The target is ribosomal silencing factor RsfS: MKEDTENLKDFILECLKGKKATQIECMELNVAVPFADYMIFASGRSVKNIRAIAEHVTLQLKHEMNLNANFEGAEGSDWVLIDAGDVVVHLFHPETREQLKLEALWKRRNSDASSGSDG

The starting nanobody, numbered sequentially along its chain: QVQLVESGGGLVQAGGSLRLSCAASGRTYIPYYMGWFRQAPGKERDIVAAISASGRKTYYADSVKGRFTISRDNAKNTVYLQMNSLKPEDTAVYYCNAGDGDPLYINEDNSWGQGTQVTVSS

Computed backbone of the complex, before any changes:
Amino acid sequence: MKEDTENLKDFILECLKGKKATQIECMELNVAVPFADYMIFASGRSVKNIRAIAEHVTLQLKHEMNLNANFEGAEGSDWVLIDAGDVVVHLFHPETREQLKLEALWKRRNSDASSGSDG
Amino acid sequence: QVQLVESGGGLVQAGGSLRLSCAASGRTYIPYYMGWFRQAPGKERDIVAAISASGRKTYYADSVKGRFTISRDNAKNTVYLQMNSLKPEDTAVYYCNAGDGDPLYINEDNSWGQGTQVTVSS
Repeated sequence: MKEDTENLKDFILECLKGKKATQIECMELNVAVPFADYMIFASGRSVKNIRAIAEHVTLQLKHEMNLNANFEGAEGSDWVLIDAGDVVVHLFHPETREQLKLEALWKRRNSDASSGSDG
Repeated sequence: QVQLVESGGGLVQAGGSLRLSCAASGRTYIPYYMGWFRQAPGKERDIVAAISASGRKTYYADSVKGRFTISRDNAKNTVYLQMNSLKPEDTAVYYCNAGDGDPLYINEDNSWGQGTQVTVSS
């Protein structure tokens, strides 16, 4: 079970690398409501490229892992989310990623949650 | 970054039902979760329910399990809370929340609505 989540995370990272996503970052989540255990942030070159990467990851998950993942984002969006259960992936256009700073937000909140126990 | 507007509150007798709505607007934004909190007079604001971005996973406080149902319509950017079998202790201001992080924590950086009053009379 835990090793399955680690294998899932590593598989998705390899899919993203294989499709030439850039600035791939992975964060382990330590939150009380565990919608996901890992969050991955990555960039694509264009709206079309982002969607192609998301479609590839989704297909590979189904084919190799028997996992039906969902992805969210309006067609034409510069931000797509892939929900693979224990692993969530954010794919951005680089400009949007820089503006949103979502990774920094999560790093702060993730640190607050794990460091605040008993405190 | 996202504006949240709650609606659907009101006065209802015990055993009754209400449906709350939370409409999200603003720039393109896919929050990790959306959810409902409530605050009774003199009490802390507490989580009621939360739903993941895709709607695939939900969380409920023990006090509302089996009576309340959270759902979402991503085409309308709206989250709903169906409240059935209402009790006087459900009386509170209900707030919609959207954000990234742990939905159990009150985070001032997350987007919050203005609140909608629910009053359950016996």

All structures and binding effects here are predicted by computation, and none is measured.

## Step 1: Position 57

The binder's first swap, K to S at position 57, is disfavored by the calculation. In CDR2, K57 lies against the target's F35 and hydrogen bonds to its backbone. Serine is probably too short to do both, although the variant has no reliable placement in which to check this. The starting design remains the parent sequence, the best so far.

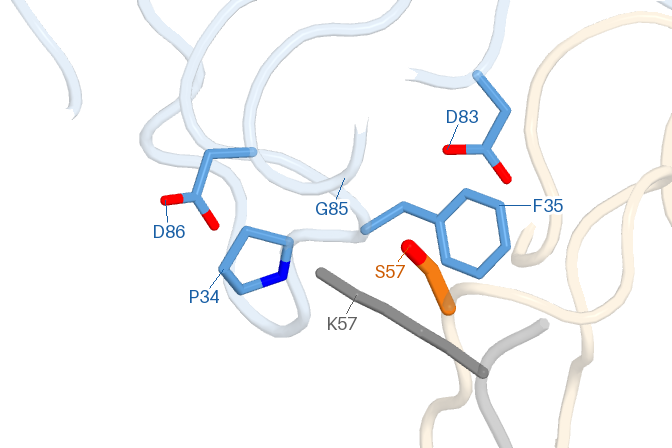
K to S at position 57 near target F35, D83 and D86, with the old side chain gray, the new one orange and target residues blue. Dashes in these pictures mark polar contacts in a single prediction; the discussion ignores those that don't recur across predictions.

## Step 2: Positions 52 and 105

With S to L at position 52 and Y to F at position 105, the modelled interface deteriorates. Beforehand, S52 touches target F35 and Y105 touches target A113; afterward, the contacts are uncertain. Leucine may crowd F35, or the tyrosine hydroxyl may matter, but the paired swaps cannot separate these possibilities.

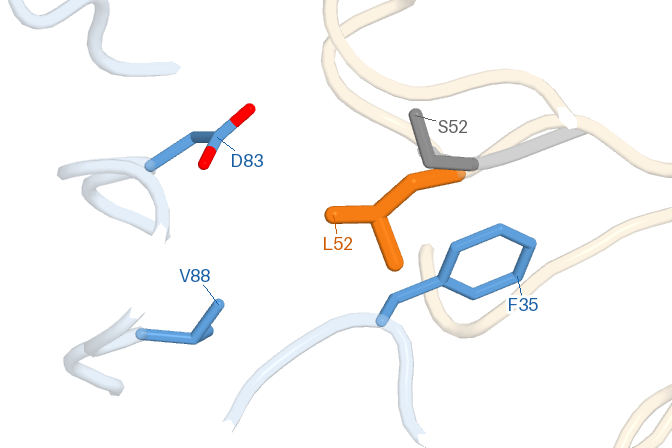
S to L at position 52, beside target F35, D83 and V88.

## Step 3: Position 30

Swapping I to S at position 30 is expected to reduce affinity. This CDR1 isoleucine rests against the target's W79 and L81. A small polar side chain would presumably cover that hydrophobic patch poorly, though the model does not settle where serine sits.

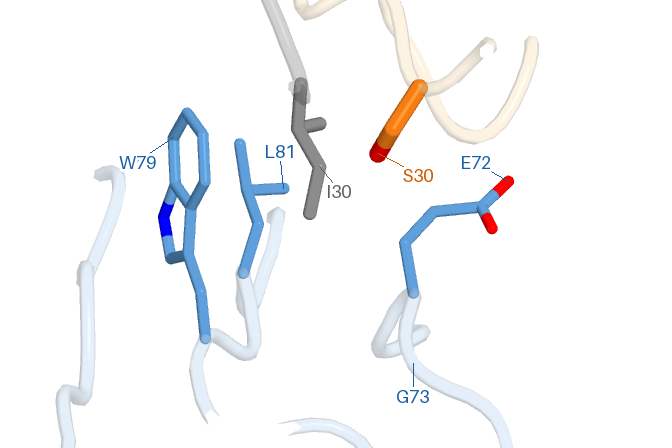
I to S at position 30, with target E72, W79 and L81.

## Step 4: Position 102

The calculation disfavors D to N at position 102, in CDR3. D102 contacts target V31 and A32 and hydrogen bonds to the backbone of A32 and V33. Asparagine is similar in size but uncharged, with a hydrogen bond donor in place of one acceptor. Its contacts are unresolved, so a need for the carboxylate is an inference.

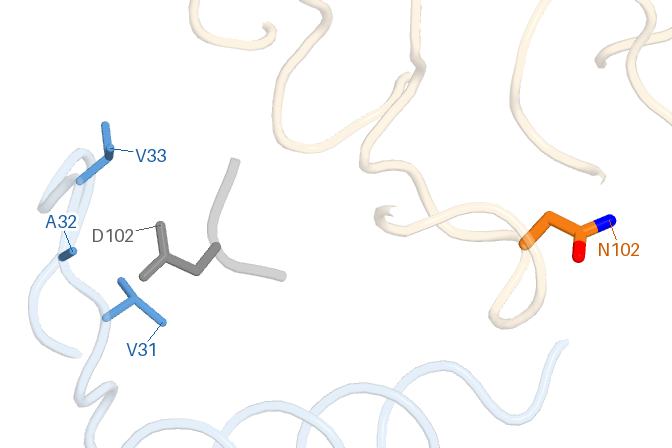
D to N at position 102, overlaid on the earlier pose near target V31, A32 and V33.

## Step 5: Position 101

With G to V at position 101, the modelled interface improves. Glycine only grazes the target's helical residues W106 and R109, whereas valine sits against both. Its branched hydrocarbon plausibly fills space beside the tryptophan ring and the nonpolar stem of the arginine.

Elsewhere, binder S54 and D100 gain hydrogen bonds from their backbones to target D83 and W106, respectively, and binder D102 reaches target R109. In exchange, binder I30 leaves target W79, while binder Y32 and D102 lose bonds to the target backbone at A36 and A32. V101 joins the parent sequence.

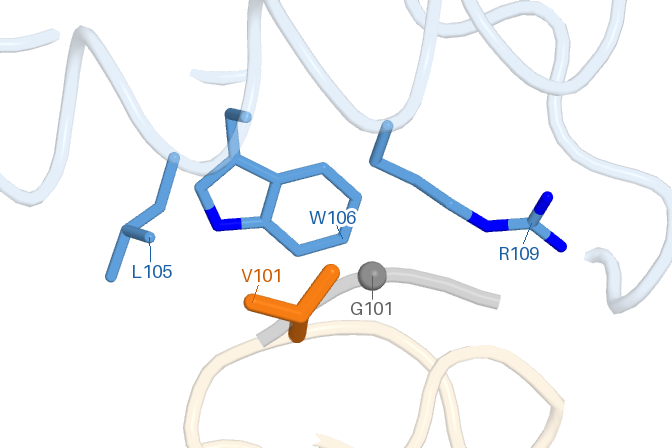
G to V at position 101, beside target L105, W106 and R109.

## Step 6: Position 32

Y to F at position 32 is strongly disfavored by the calculation. Y32 nestles among the target's hydrophobic F35, M39, V88 and W106. Phenylalanine keeps the ring, yet the variant cannot be placed with confidence. The hydroxyl therefore seems important, but Y32 shows no hydrogen bond to the target in the current parent, so the contacts leave this result unexplained.

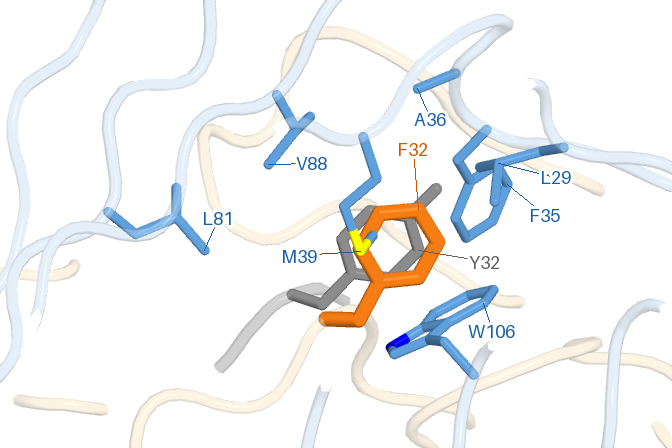
Y to F at position 32, among target F35, M39, V88 and W106.

## Step 7: Position 32

A swap of G for the same tyrosine, Y to G at position 32, is expected to reduce affinity sharply. It removes the whole side chain that meets target F35, M39, V88 and W106, and no dependable arrangement emerges. An unfilled hydrophobic pocket and a more flexible loop could both contribute.

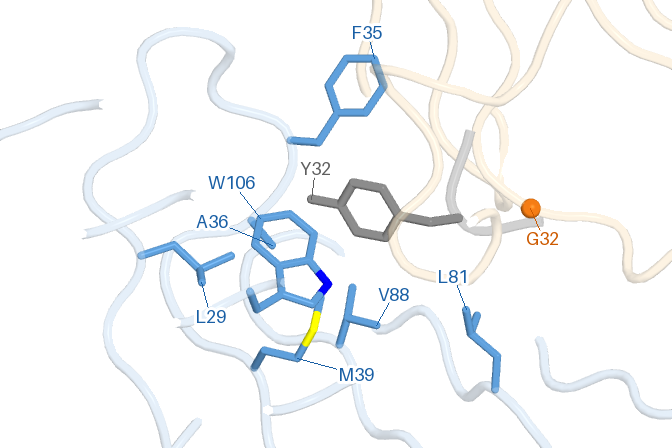
Y to G at position 32, overlaid on the earlier pose among target F35, M39, V88 and W106.

## Step 8: Position 102

The modelled interface deteriorates greatly with D to R at position 102. In the parent, D102 touches target V31 and forms a salt bridge with target R109. The new contacts are unknown, but reversing the charge would likely turn that attraction into repulsion.

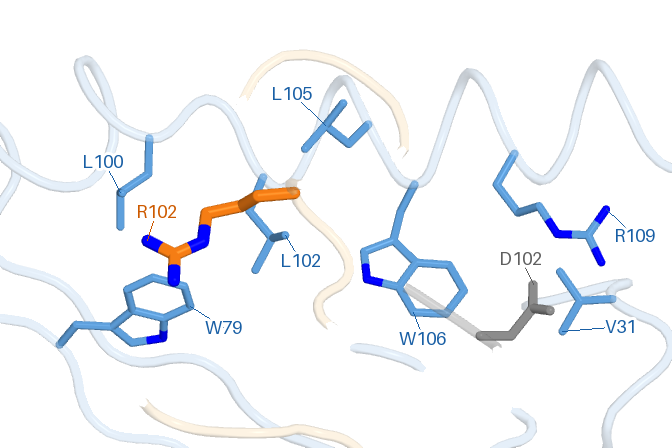
D to R at position 102, overlaid on the earlier pose with target V31, W106 and R109.

## Step 9: Position 52

The calculation heavily disfavors S to Y at position 52. The small serine already reaches target F35, suggesting little room for an added ring. Crowding is a reasonable explanation, though the variant's geometry is too uncertain to show it.

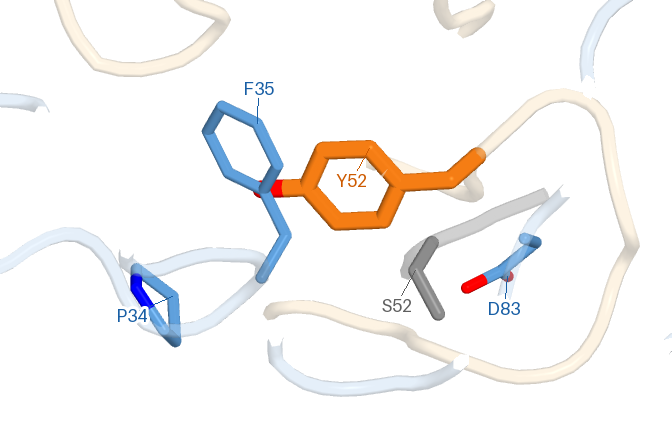
S to Y at position 52, near target P34, F35 and D83.

## Step 10: Position 54

S to Y at position 54 is expected to enhance affinity. Serine touches target N70 and D83, hydrogen bonding to D83 through both side chain and backbone. Tyrosine gives up those bonds but keeps both neighbors, extends across target F71, E72 and L81, and hydrogen bonds to the backbone of E72 and L81.

A broad ring with a polar tip appears well suited to these strands. Nearby, binder R56 gains contact with target D83 and hydrogen bonds to its backbone and to target N70. Y54 is carried forward with V101.

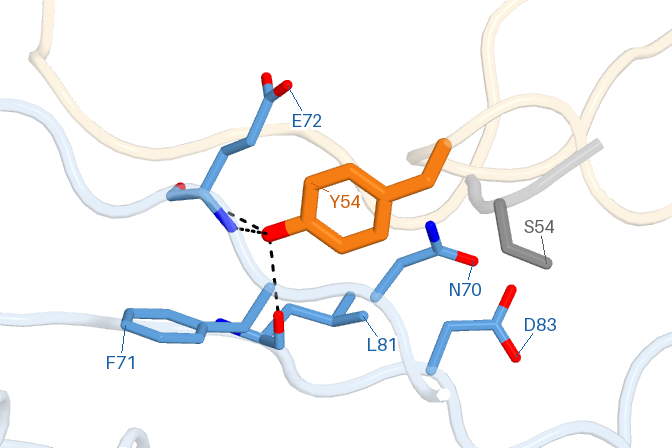
S to Y at position 54, with target N70, F71, E72, L81 and D83.

## Step 11: Position 102

D to Y at position 102 makes the modelled interface deteriorate severely. D102 now lies against target V31 and W106 and retains its salt bridge to R109. Tyrosine, which is not reliably located, cannot supply that charge. The neutral, positive and aromatic replacements together suggest a preference for an acidic residue.

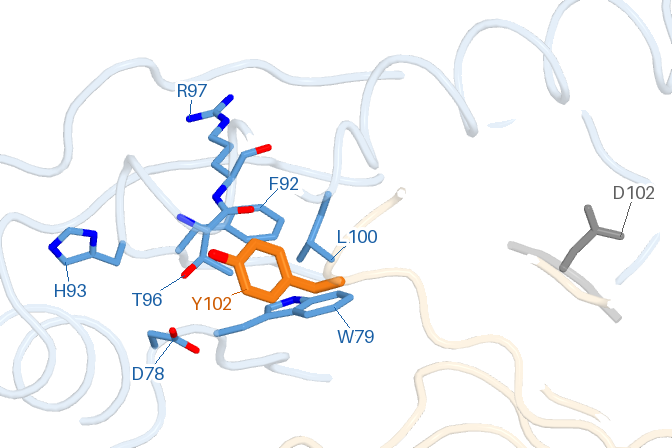
D to Y at position 102, overlaid on the earlier pose with target D78, W79, F92 and T96.

## Step 12: Positions 52 and 101

Combining S to F at position 52 with V to F at position 101 is strongly disfavored by the calculation. In the parent, S52 meets target F35, and V101 fits against target L105, W106 and R109. The variant yields no trustworthy contacts. Step 9 makes bulk at position 52 a suspect, but the effect of F101 is not isolated.

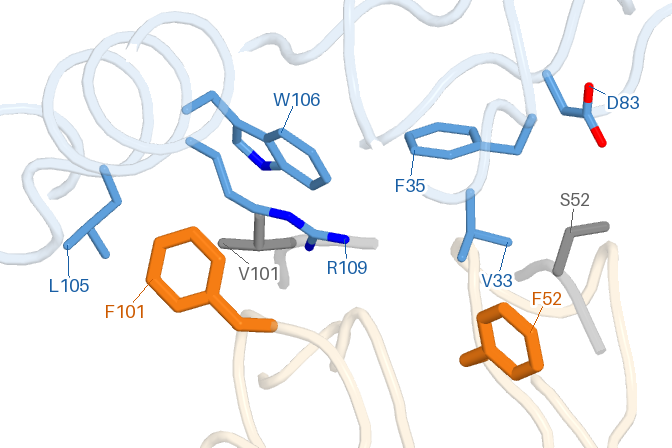
S to F at position 52 and V to F at position 101, with target F35, L105, W106 and R109.

## Step 13: Position 32

Affinity is expected to fall steeply with Y to T at position 32. Threonine has a hydroxyl but probably lacks the reach to span target F35, M39, V88 and W106, and its placement stays unresolved. Taken with phenylalanine and glycine, it suggests that this position needs the complete tyrosine side chain.

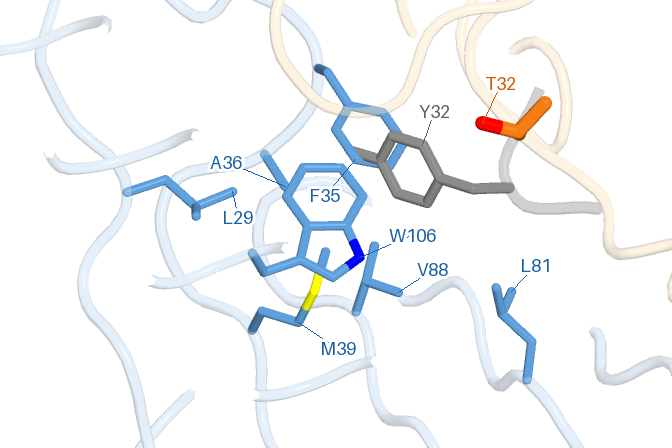
Y to T at position 32, among target F35, M39, V88 and W106.

## Step 14: Positions 27 and 109

Together, R to G at position 27 and D to E at position 109 are favored by the calculation. Binder position 27 has no persistent target contact before or after. Binder D109 just brushes target L105, and E109 has no steady partner.

Elsewhere, binder Y32 gains a hydrogen bond to the backbone of target P34. Binder R56 loses contact with target G85, and binder K57 loses its bond to the target's F35 backbone. Direct contacts do not explain the gain, which may reflect altered loop shape, and neither swap can be credited alone. Both enter the parent sequence.

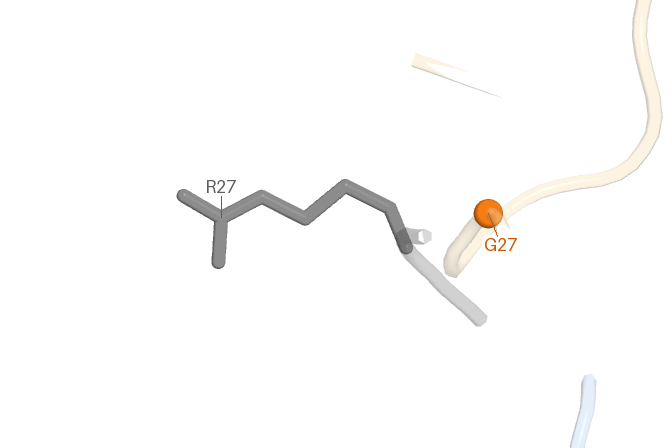
R to G at position 27, with no target residue near enough to draw.

## Step 15: Position 100

D to M at position 100 leaves predicted affinity essentially unchanged. Both residues touch target W79 and hydrogen bond through their backbone to target W106, and methionine also reaches target L102. Binder I30 gains contacts with target W79, V80 and L81, but binder Y29 and Y54 lose hydrogen bonds to target D78 and L81, respectively. These changes may cancel, and the parent sequence keeps D100.

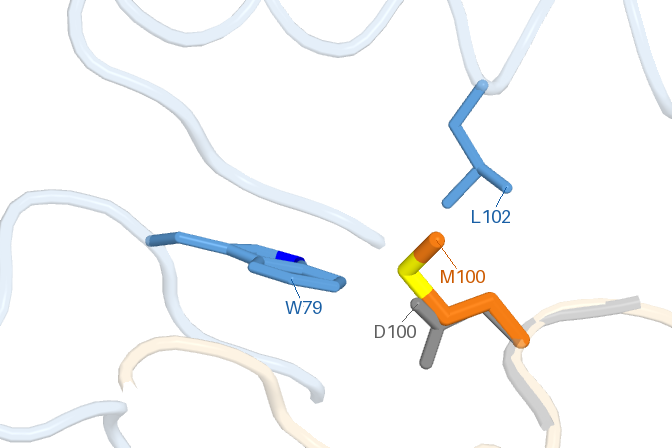
D to M at position 100, beside target W79 and L102.

## Step 16: Position 54

On reverting Y to S at position 54, the modelled interface deteriorates. Tyrosine's broad coverage of the target strands shrinks to contact and hydrogen bonds with D83 alone. Binder Y29 and R56 also lose hydrogen bonds to target D78 and N70. New contacts from binder T28, I30 and A53 apparently fail to compensate, supporting the value of Y54, which stays.

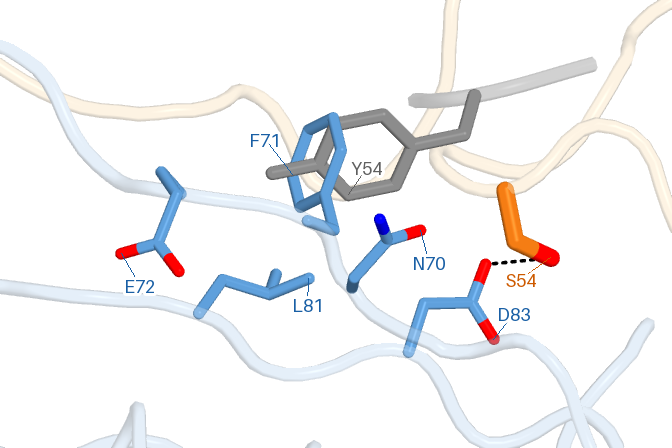
Y to S at position 54, with target N70, F71, E72, L81 and D83.

## Step 17: Position 29

Y to F at position 29 is expected to reduce affinity greatly. Y29 leans on target W79 and hydrogen bonds to target D78. Phenylalanine lacks the hydroxyl for that bond, which may help anchor CDR1, although the variant's uncertain placement prevents a direct comparison.

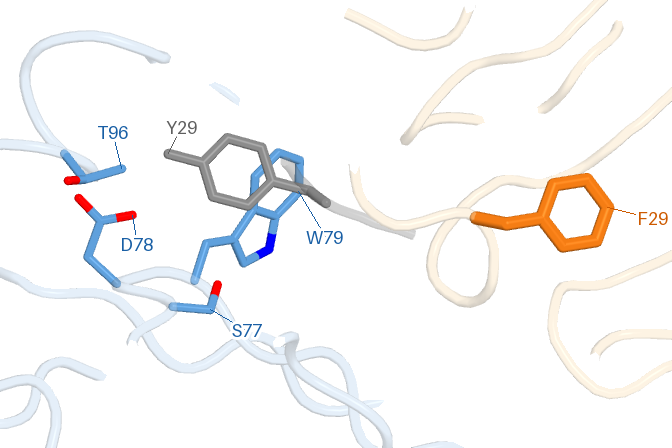
Y to F at position 29, overlaid on the earlier pose near target S77, D78 and W79.

## Step 18: Position 100

The calculation disfavors D to L at position 100. Like methionine, leucine retains the interactions with target W79 and W106 and adds L102. Again binder I30 gains contacts while Y29 and Y54 lose hydrogen bonds, but here Y54 also ceases to rest against target L81. Branched leucine may be harder to accommodate than flexible methionine, so D100 remains.

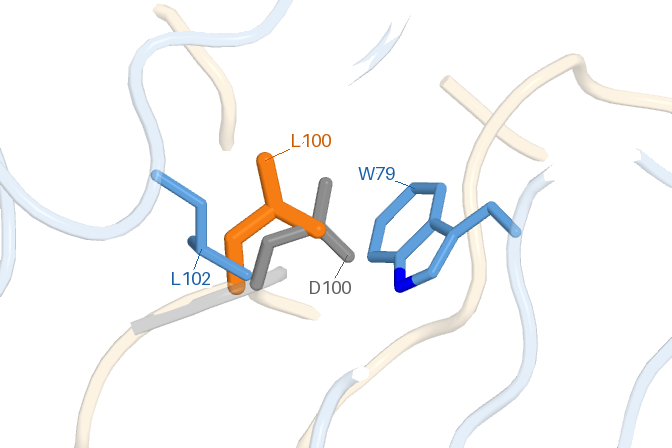
D to L at position 100, beside target W79 and L102.

## The resulting design

The best design overall comes from step 14: QVQLVESGGGLVQAGGSLRLSCAASGGTYIPYYMGWFRQAPGKERDIVAAISAYGRKTYYADSVKGRFTISRDNAKNTVYLQMNSLKPEDTAVYYCNAGDVDPLYINEENSWGQGTQVTVSS

It carries R to G at position 27, S to Y at position 54, G to V at position 101 and D to E at position 109. The calculation favors it strongly over the start and models its interface with confidence.

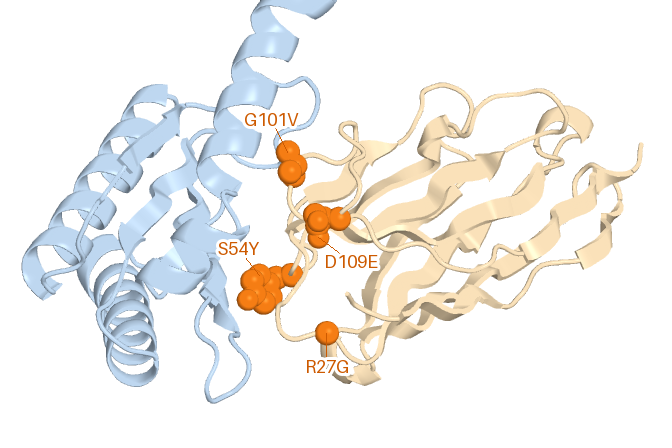
The final complex, with the target pale blue, the binder pale orange and side chains that differ from the start as orange spheres.

## What RsfS wants from a binder

The predictions favor a binder that surrounds the target's F35. Binder Y32 occupies the hydrophobic pocket beside it and bonds to the backbone of target P34. A small serine at binder position 52 and a long lysine at 57 also meet F35, with the lysine forming a salt bridge to target D86. Binder Y33, A50, Y59 and P103 complete this cluster, though none is varied.

Along the target's strands and the adjoining loop, tyrosines at binder positions 54 and 29 are favored, each combining ring contact with hydrogen bonding. The untested binder R56 adds a salt bridge to target D83. Against the target's W106 and R109, the preference is for a compact hydrophobic valine at binder position 101 and a negatively charged aspartate at 102. Position 100 accepts aspartate or methionine.

The predictions argue against removing the hydroxyl at binder position 29 or 32, shrinking 30, 32, 54 or 57, placing a bulky ring at 52, using leucine at 100, or giving up the negative charge at 102.